Q: What surface does this nanobody cover on its target, the SCP-2 sterol transfer family protein from Marinomonas spartinae?

Target sequence: MSEVKAVFDAMLGRFDADEADDMSAVFQFDMDEGEHYHLSIEDGKCALAEGEHDDPTVTLEMDLQTLKDVMSGELDGMAAFMQGKIRADGDVMLATKLTQIFPH

Starting nanobody: QVQLQESGGGLVQAGGSLRLSCATSTHLSNILNMAWFRQAPGKEREFVAVLLISLGSTDYANSVKNRFTISRDNAKNTVYLQMNSLKPEDTAVYYCAAVLLALAGRLNEDSINWGQGTQVTVSS

In silico complex, binder last:
């Protein structure tokens, strides 16, 4: 199991269905390390899959350390974007909710 | 494109306070976020504070937490940085930055609108 996969598995385990109520979204993560994952949310459920989704709601590009720092609360997600550590395409407002949906 | 104009910088004694202003050329509702960064001589630009406009949420660098407060005045299309308990290490050029809501389709370094900066000097 790759270190990247382990981080996404941990994120999935932290999924808060109440925070994602009525949400229908696909978060595509294109990791700088070369791996791709997407988290799909619908009907209060979240699924993790490897690869590129055909129609993600938002695509985020970052390295693994940045993902860890953001999801742990050590680095603000918008601060990471402003510093060039995260690149985003799509529904950025939805992406700002990630730490609420997957609290640490 | 949005124009950002910083003001309020100057010379202040350690322990003092300053309020920086960043006036925008557009209504704040057109802005995704506003942030303050600073750059001391010979150092890289560093994050200070961010305000997510629609959510109202804020965050701060650890070095300025509980001393600096970011706020806004929607009627004036202006964001502020209240800096209290200033220290010599706060000496820097402070930059205002903004990302427009209309540019949220793909965010990269070119999506960030920067002001020209305002000098803050804290003497011991």
């Amino acid at each position: 199991m790759s270190e990247v996969k382990a981080v996404f598995d941990a994120m999935l385990g932290r999924f808060d269905a109440d925070e994602a109520d009525d949400m229908s979204a696909v978060f595509q993560f294109d990791m700088d390390e070369g791996e791709h994952y997407h988290l799909s949310i619908e009907d209060g459920k979240c699924a993790l899959a490897e690869g590129e989704h055909d129609d993600p709601t938002v695509t985020l590009e970052m390295d693994l350390q940045t993902l860890k720092d953001v999801m742990s609360g050590e680095l603000d997600g918008m601060a990471a974007f402003m510093q060039g550590k995260i690149r985003a395409d799509g529904d950025v407002m939805l992406a700002t909710k990630l730490t609420q949906i997957f609290p640490h | 494109q949005v124009q950002l104009q910083e003001s309020g910088g100057g010379l202040v004694q350690a322990g003092g306070s300053l309020r920086l202003s960043c006036a925008t050329s557009t209504h704040l509702s057109n802005i995704l976020n506003m942030a303050w960064f600073r750059q001391a001589p010979g150092k890289e630009r560093e994050f200070v504070a961010v305000l997510l406009i629609s959510l109202g949420s804020t965050d701060y660098a650890n070095s300025v937490k509980n001393r600096f407060t970011i706020s806004r005045d929607n009627a004036k299309n202006t964001v502020y940085l209240q800096m209290n308990s200033l220290k010599p290490e706060d000496t820097a050029v402070y930059y205002c930055a903004a990302v427009l809501l209309a540019l949220a389709g793909r965010l990269n370094e070119d999506s960030i609108n920067w002001g020209q900066g305002t000098q803050v000097t804290v003497s011991s």

A: It covers a largely hydrophobic, helical patch that includes target residues M78, A79, F81, M82, V92 and M93, with acidic D76 on an adjoining loop. All structures and binding effects here are computed, and would need experiments to confirm them.

Q: The first candidate makes two nanobody mutations, N33H in CDR1 and L107F in CDR3. What happens?

A: Computed binding goes down. Originally N33 rests against target M78 and L107 against target V92, but the candidate cannot be placed reliably. Either ring might crowd the interface. The starting design remains the current lead.

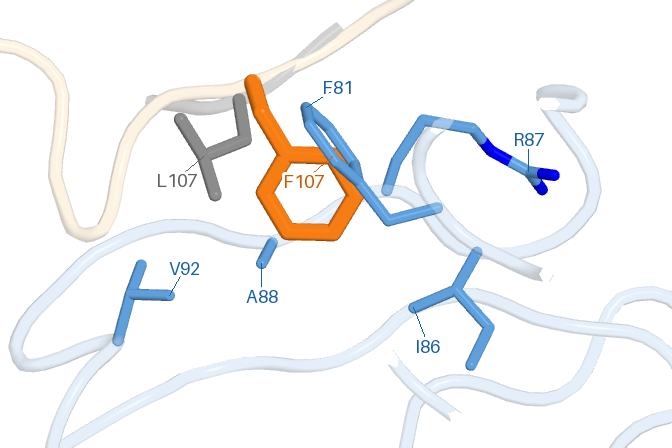
L107F is overlaid on the earlier pose, with the old side chain gray, the new one orange, and target residues including F81, A88 and V92 blue. These views use one predicted model apiece and draw its polar contacts as dashes; the text goes by what most predictions agree on, which may be fewer bonds.

Q: What about L32E in CDR1 with G105R in CDR3?

A: Again computed binding goes down, and the pair is dropped. Beforehand, L32 lies against target M93 and G105 grazes target G90. Putting a charge beside methionine may be costly, but there is no trustworthy new pose to check.

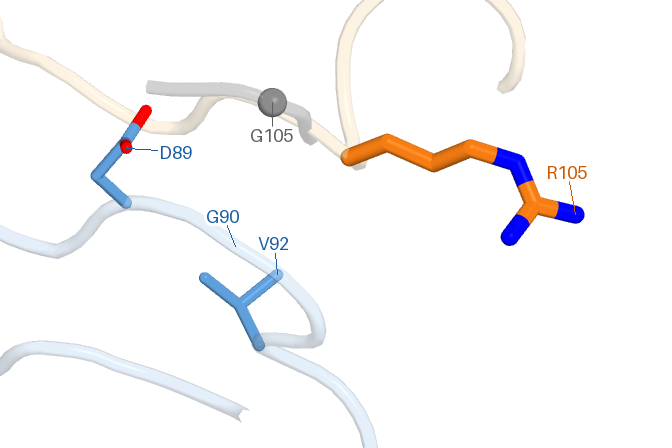
G105R is shown with target D89, G90 and V92.

Q: And V99E alone, in CDR3?

A: Computed binding goes down, so valine stays. V99 only brushes target M82, and the candidate's pose is uncertain. Glutamate plausibly gives up water here without finding a compensating partner.

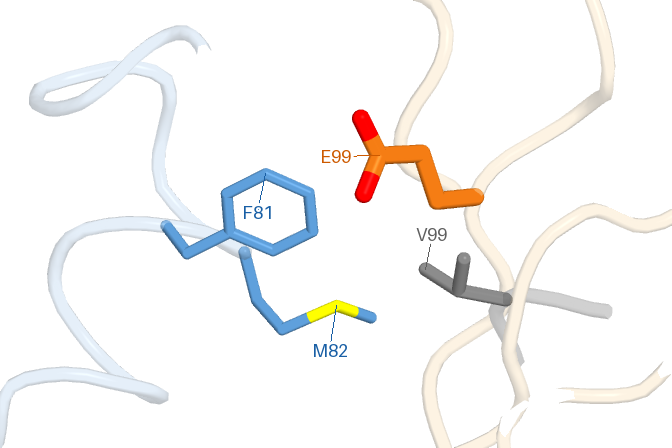
V99E appears beside target F81 and M82.

Q: Suppose G105R is paired with S57R in CDR2?

A: Computed binding goes up, making this the current lead. S57 has no stable contact, whereas R57 forms a salt bridge with target D76. R105 settles against target G90, their backbones hydrogen bonded, and nanobody L32 gains target M78. Neither mutation can be credited separately.

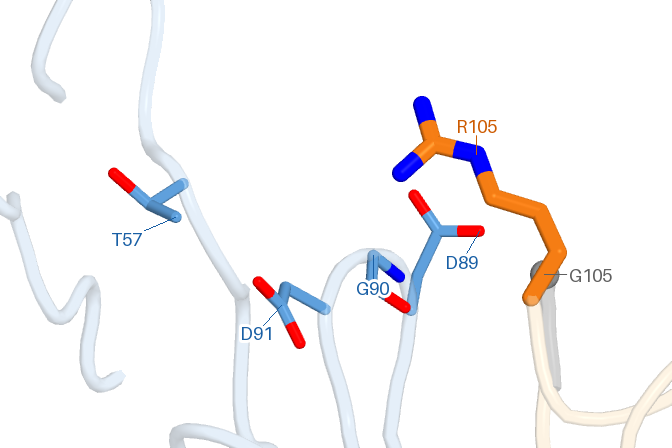
G105R is drawn with target T57, D89, G90 and D91.

Q: How does that lead respond to N33S in CDR1 and I112V in CDR3?

A: Its computed binding goes up, and both are carried forward. N33 only skims target M78 and M82 in that lead, while S33 sits against M78. V112 keeps isoleucine's contacts with target F81 and M82. Nanobody V50 also gains target D76 and M78, and nanobody E109 reaches target G84, so smaller side chains may let the surfaces settle closer.

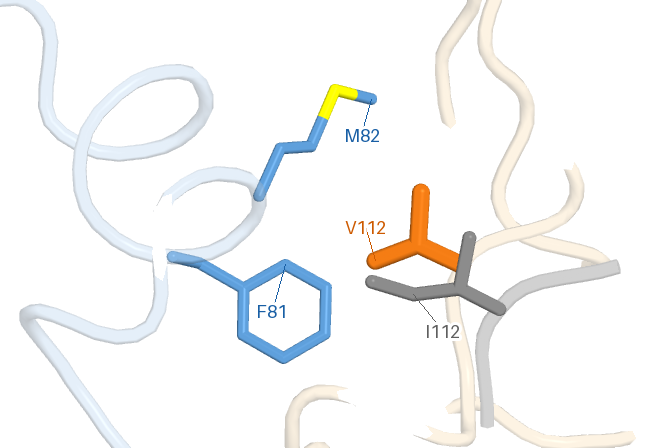
I112V is shown near target F81 and M82.

Q: What does S111W do in CDR3?

A: Computed binding is about level, and serine stays. S111 grazes target F81, while tryptophan finds no lasting partner for its large ring. Nanobody V50 loses target D76 at no evident cost.

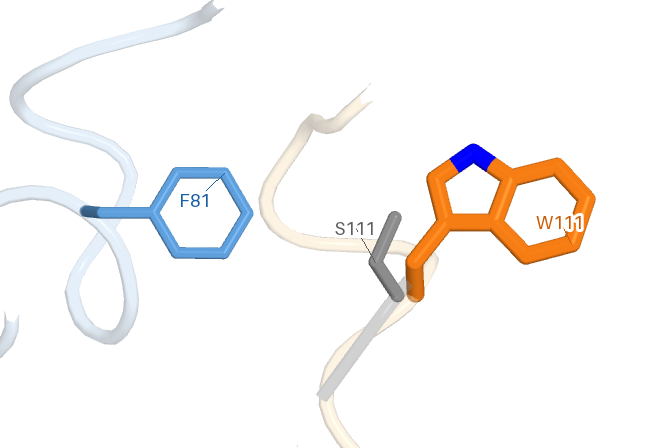
S111W appears with target F81.

Q: What about S33I together with R105N?

A: Computed binding goes down sharply, and neither is kept. I33 extends beyond target M78 to F81 and M82, but nanobody L32 loses target M78 and nanobody L52 loses target T96. N105 retains the backbone bond to target G90. That suggests branched isoleucine displaces its neighbours, though the pairing leaves the cause open.

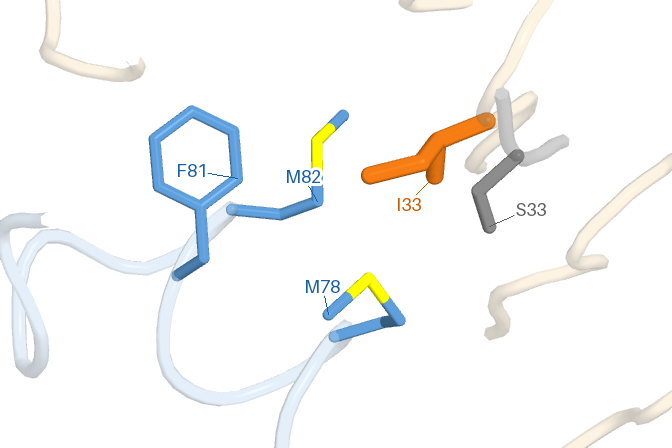
S33I is drawn among target M78, F81 and M82.

Q: And R57S with L101M in CDR3?

A: There is little change in computed binding, so the current lead stands. R57, which by now hydrogen bonds to the backbone of target T96, gives way to a serine with no stable partner. M101 meets target M93 more lightly than leucine does, and nanobody R106 loses its salt bridge to target D89. These contacts may be dispensable, since their loss hardly registers.

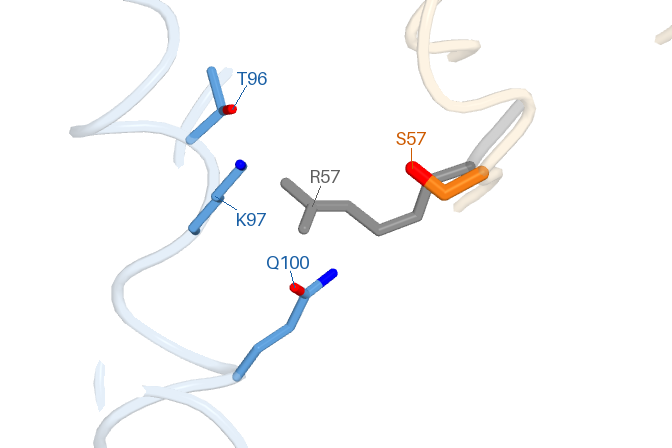
R57S is shown with target T96, K97 and Q100.

Q: How does L32Y fare in CDR1?

A: It makes computed binding go down, and leucine is retained. Both side chains contact target M78 and M93, so the local contacts do not explain the drop. Nanobody E109 loses target G84, hinting that the larger ring shifts the fit elsewhere.

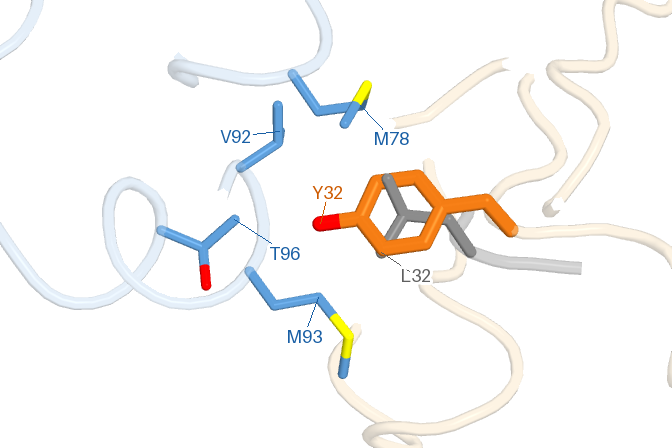
L32Y appears among target M78, V92, M93 and T96.

Q: What comes of L107Y in CDR3?

A: Computed binding goes up, and Y107 joins the current lead. It keeps leucine's contacts with target F81 and V92 and the backbone bond to target A88, and adds packing against A88. Its broad ring may better fill the space between helices and strand. Nearby, nanobody R105 takes over the salt bridge to target D89 from R106, which pairs with target E61 but also approaches the target's like-charged R87.

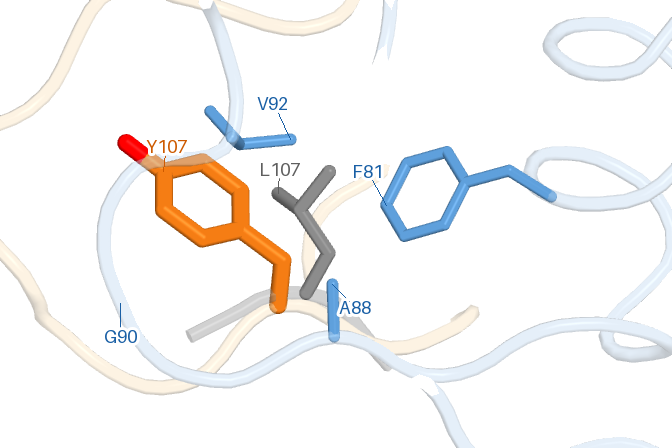
L107Y is drawn with target F81, A88, G90 and V92.

Q: What if R105G restores the original glycine?

A: Computed binding holds roughly steady, and the lead keeps arginine. The salt bridge to target D89 and the packing against target G90 disappear, but the backbone bond to G90 survives. The main chain seems to matter more here, perhaps because water competes with the salt bridge.

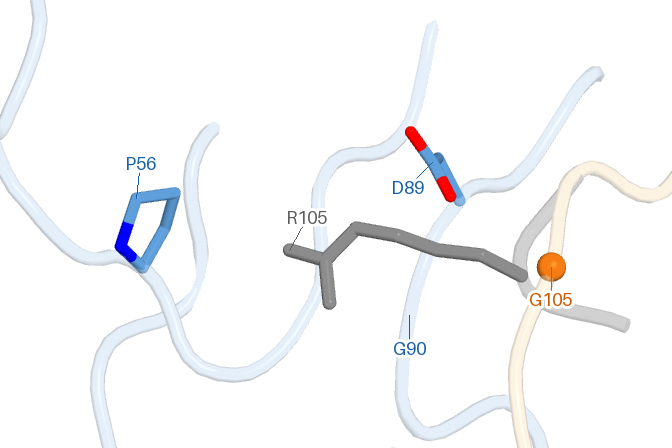
R105G is shown beside target P56, D89 and G90.

Q: And L32A?

A: Computed binding goes down a long way, so L32 stays. Leucine now spans target M78, V92, M93 and T96, whereas alanine only just reaches M93. A methyl group probably leaves this hydrophobic space unfilled, and a new contact between nanobody N108 and target R87 does not compensate.

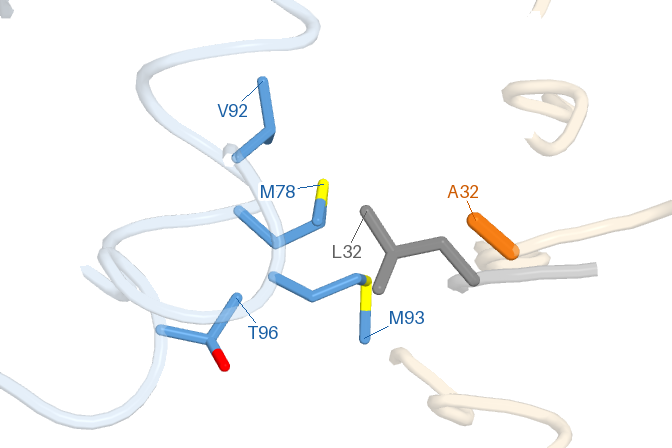
L32A appears with target M78, V92, M93 and T96.

Q: What does a candidate with R105Y and Y107L show?

A: Its computed binding goes down, leaving the lead unchanged. The backbone bonds to target G90 and A88 persist, but position 105 loses its salt bridge to target D89 and its packing against G90, and position 107 its packing against A88. Nanobody R106 also parts from target E61 and R87. Given the earlier single mutations, losing Y107 is the likelier cause, although Y105 may contribute.

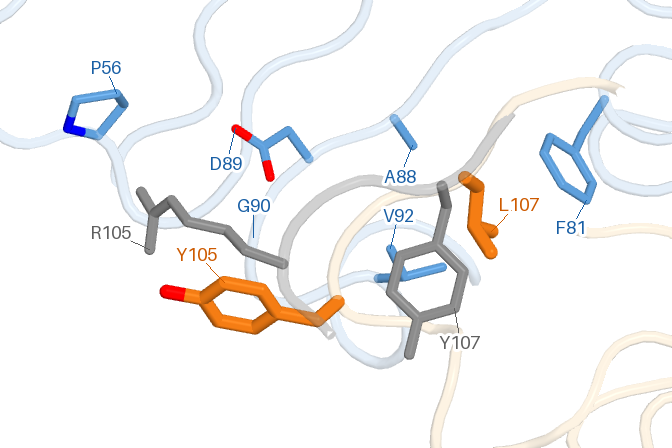
Y107L and R105Y are drawn with target residues including F81, A88, D89 and G90.

Q: How about S33L on its own?

A: With leucine there, computed binding goes down, and serine remains. L33 adds target M82 to the contact with M78, but nanobody L32 loses target M78 and M93, and framework F47 loses target D76. As with isoleucine, bulk at 33 appears to gain contacts at its neighbour's expense.

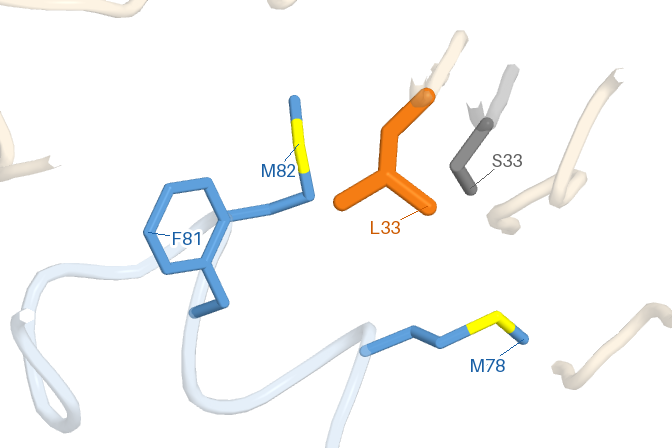
S33L is shown near target M78, F81 and M82.

Q: What happens with L52Y in CDR2?

A: Computed binding goes up, and this candidate becomes the current lead. Tyrosine preserves leucine's contacts with target M78 and T96, leans against target D76, and hydrogen bonds to D76 and the M78 backbone. A ring tipped with a hydroxyl seems well suited to this boundary between greasy and polar surface. Nanobody A97 also gains target M82, and V112 picks up target F81 again.

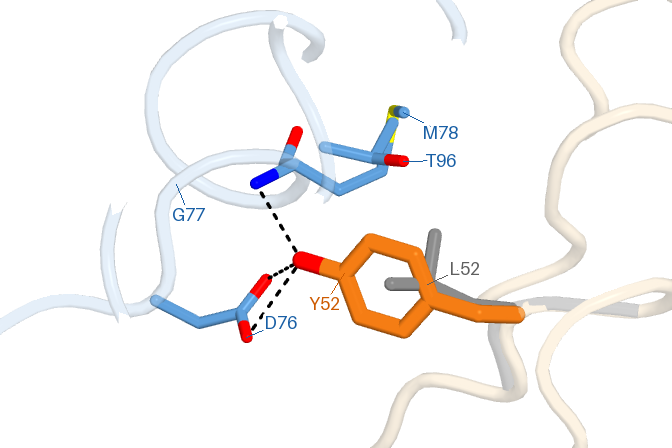
L52Y appears beside target D76, G77, M78 and T96.

Q: And L103S in CDR3?

A: Computed binding scarcely moves, and the mutation is not adopted. Neither side chain makes a lasting contact with the target, which probably explains the indifference.

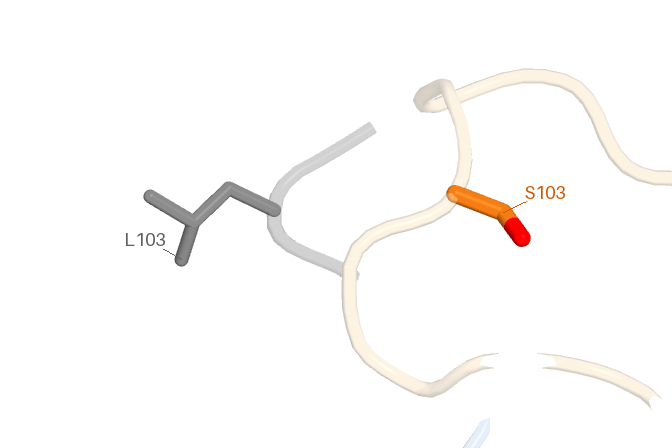
L103S is shown with the old binder overlaid on the new pose and no target residue close enough to draw.

Q: Which design comes out best overall?

A: The one carrying N33S, L52Y, S57R, G105R, L107Y and I112V. Its predicted binding is far better than the starting design's, and its interface is modelled with confidence.

Final nanobody: QVQLQESGGGLVQAGGSLRLSCATSTHLSNILSMAWFRQAPGKEREFVAVLYISLGRTDYANSVKNRFTISRDNAKNTVYLQMNSLKPEDTAVYYCAAVLLALARRYNEDSVNWGQGTQVTVSS

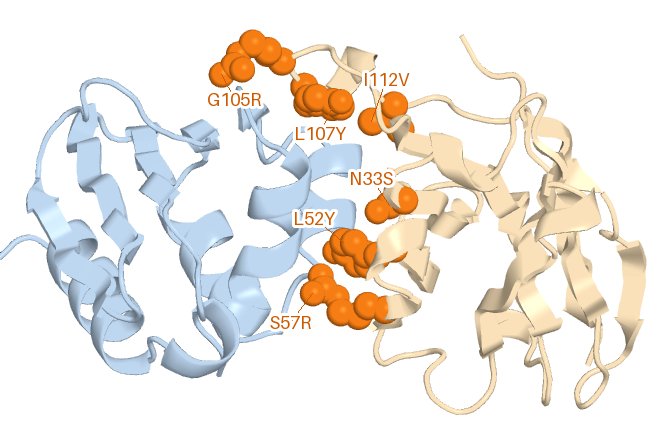
The final complex has the target in pale blue and the nanobody in pale orange, with mutated side chains as orange spheres.

Q: So what does this target want from a binder?

A: The predictions favor a closely fitted hydrophobic face with hydrogen bonds at its edges. On the nanobody, the clearest preferences are leucine at 32 against target M78, V92, M93 and T96, tyrosine at 52 beside target D76 and M78, and tyrosine at 107 against target F81 and V92. Position 33 does best with small serine. Nanobody F37, F47, V99 and V112 cover the target helix bearing A79, F81 and M82, while the CDR3 backbone at 105 and 107 bonds to target G90 and A88.

The arginines at nanobody positions 57 and 105 look less important, and the mutations tried at 103 and 111 make little difference. The predictions argue against bulk at 33, a much smaller or larger side chain at 32, and glutamate at 99 or, less certainly, at 32.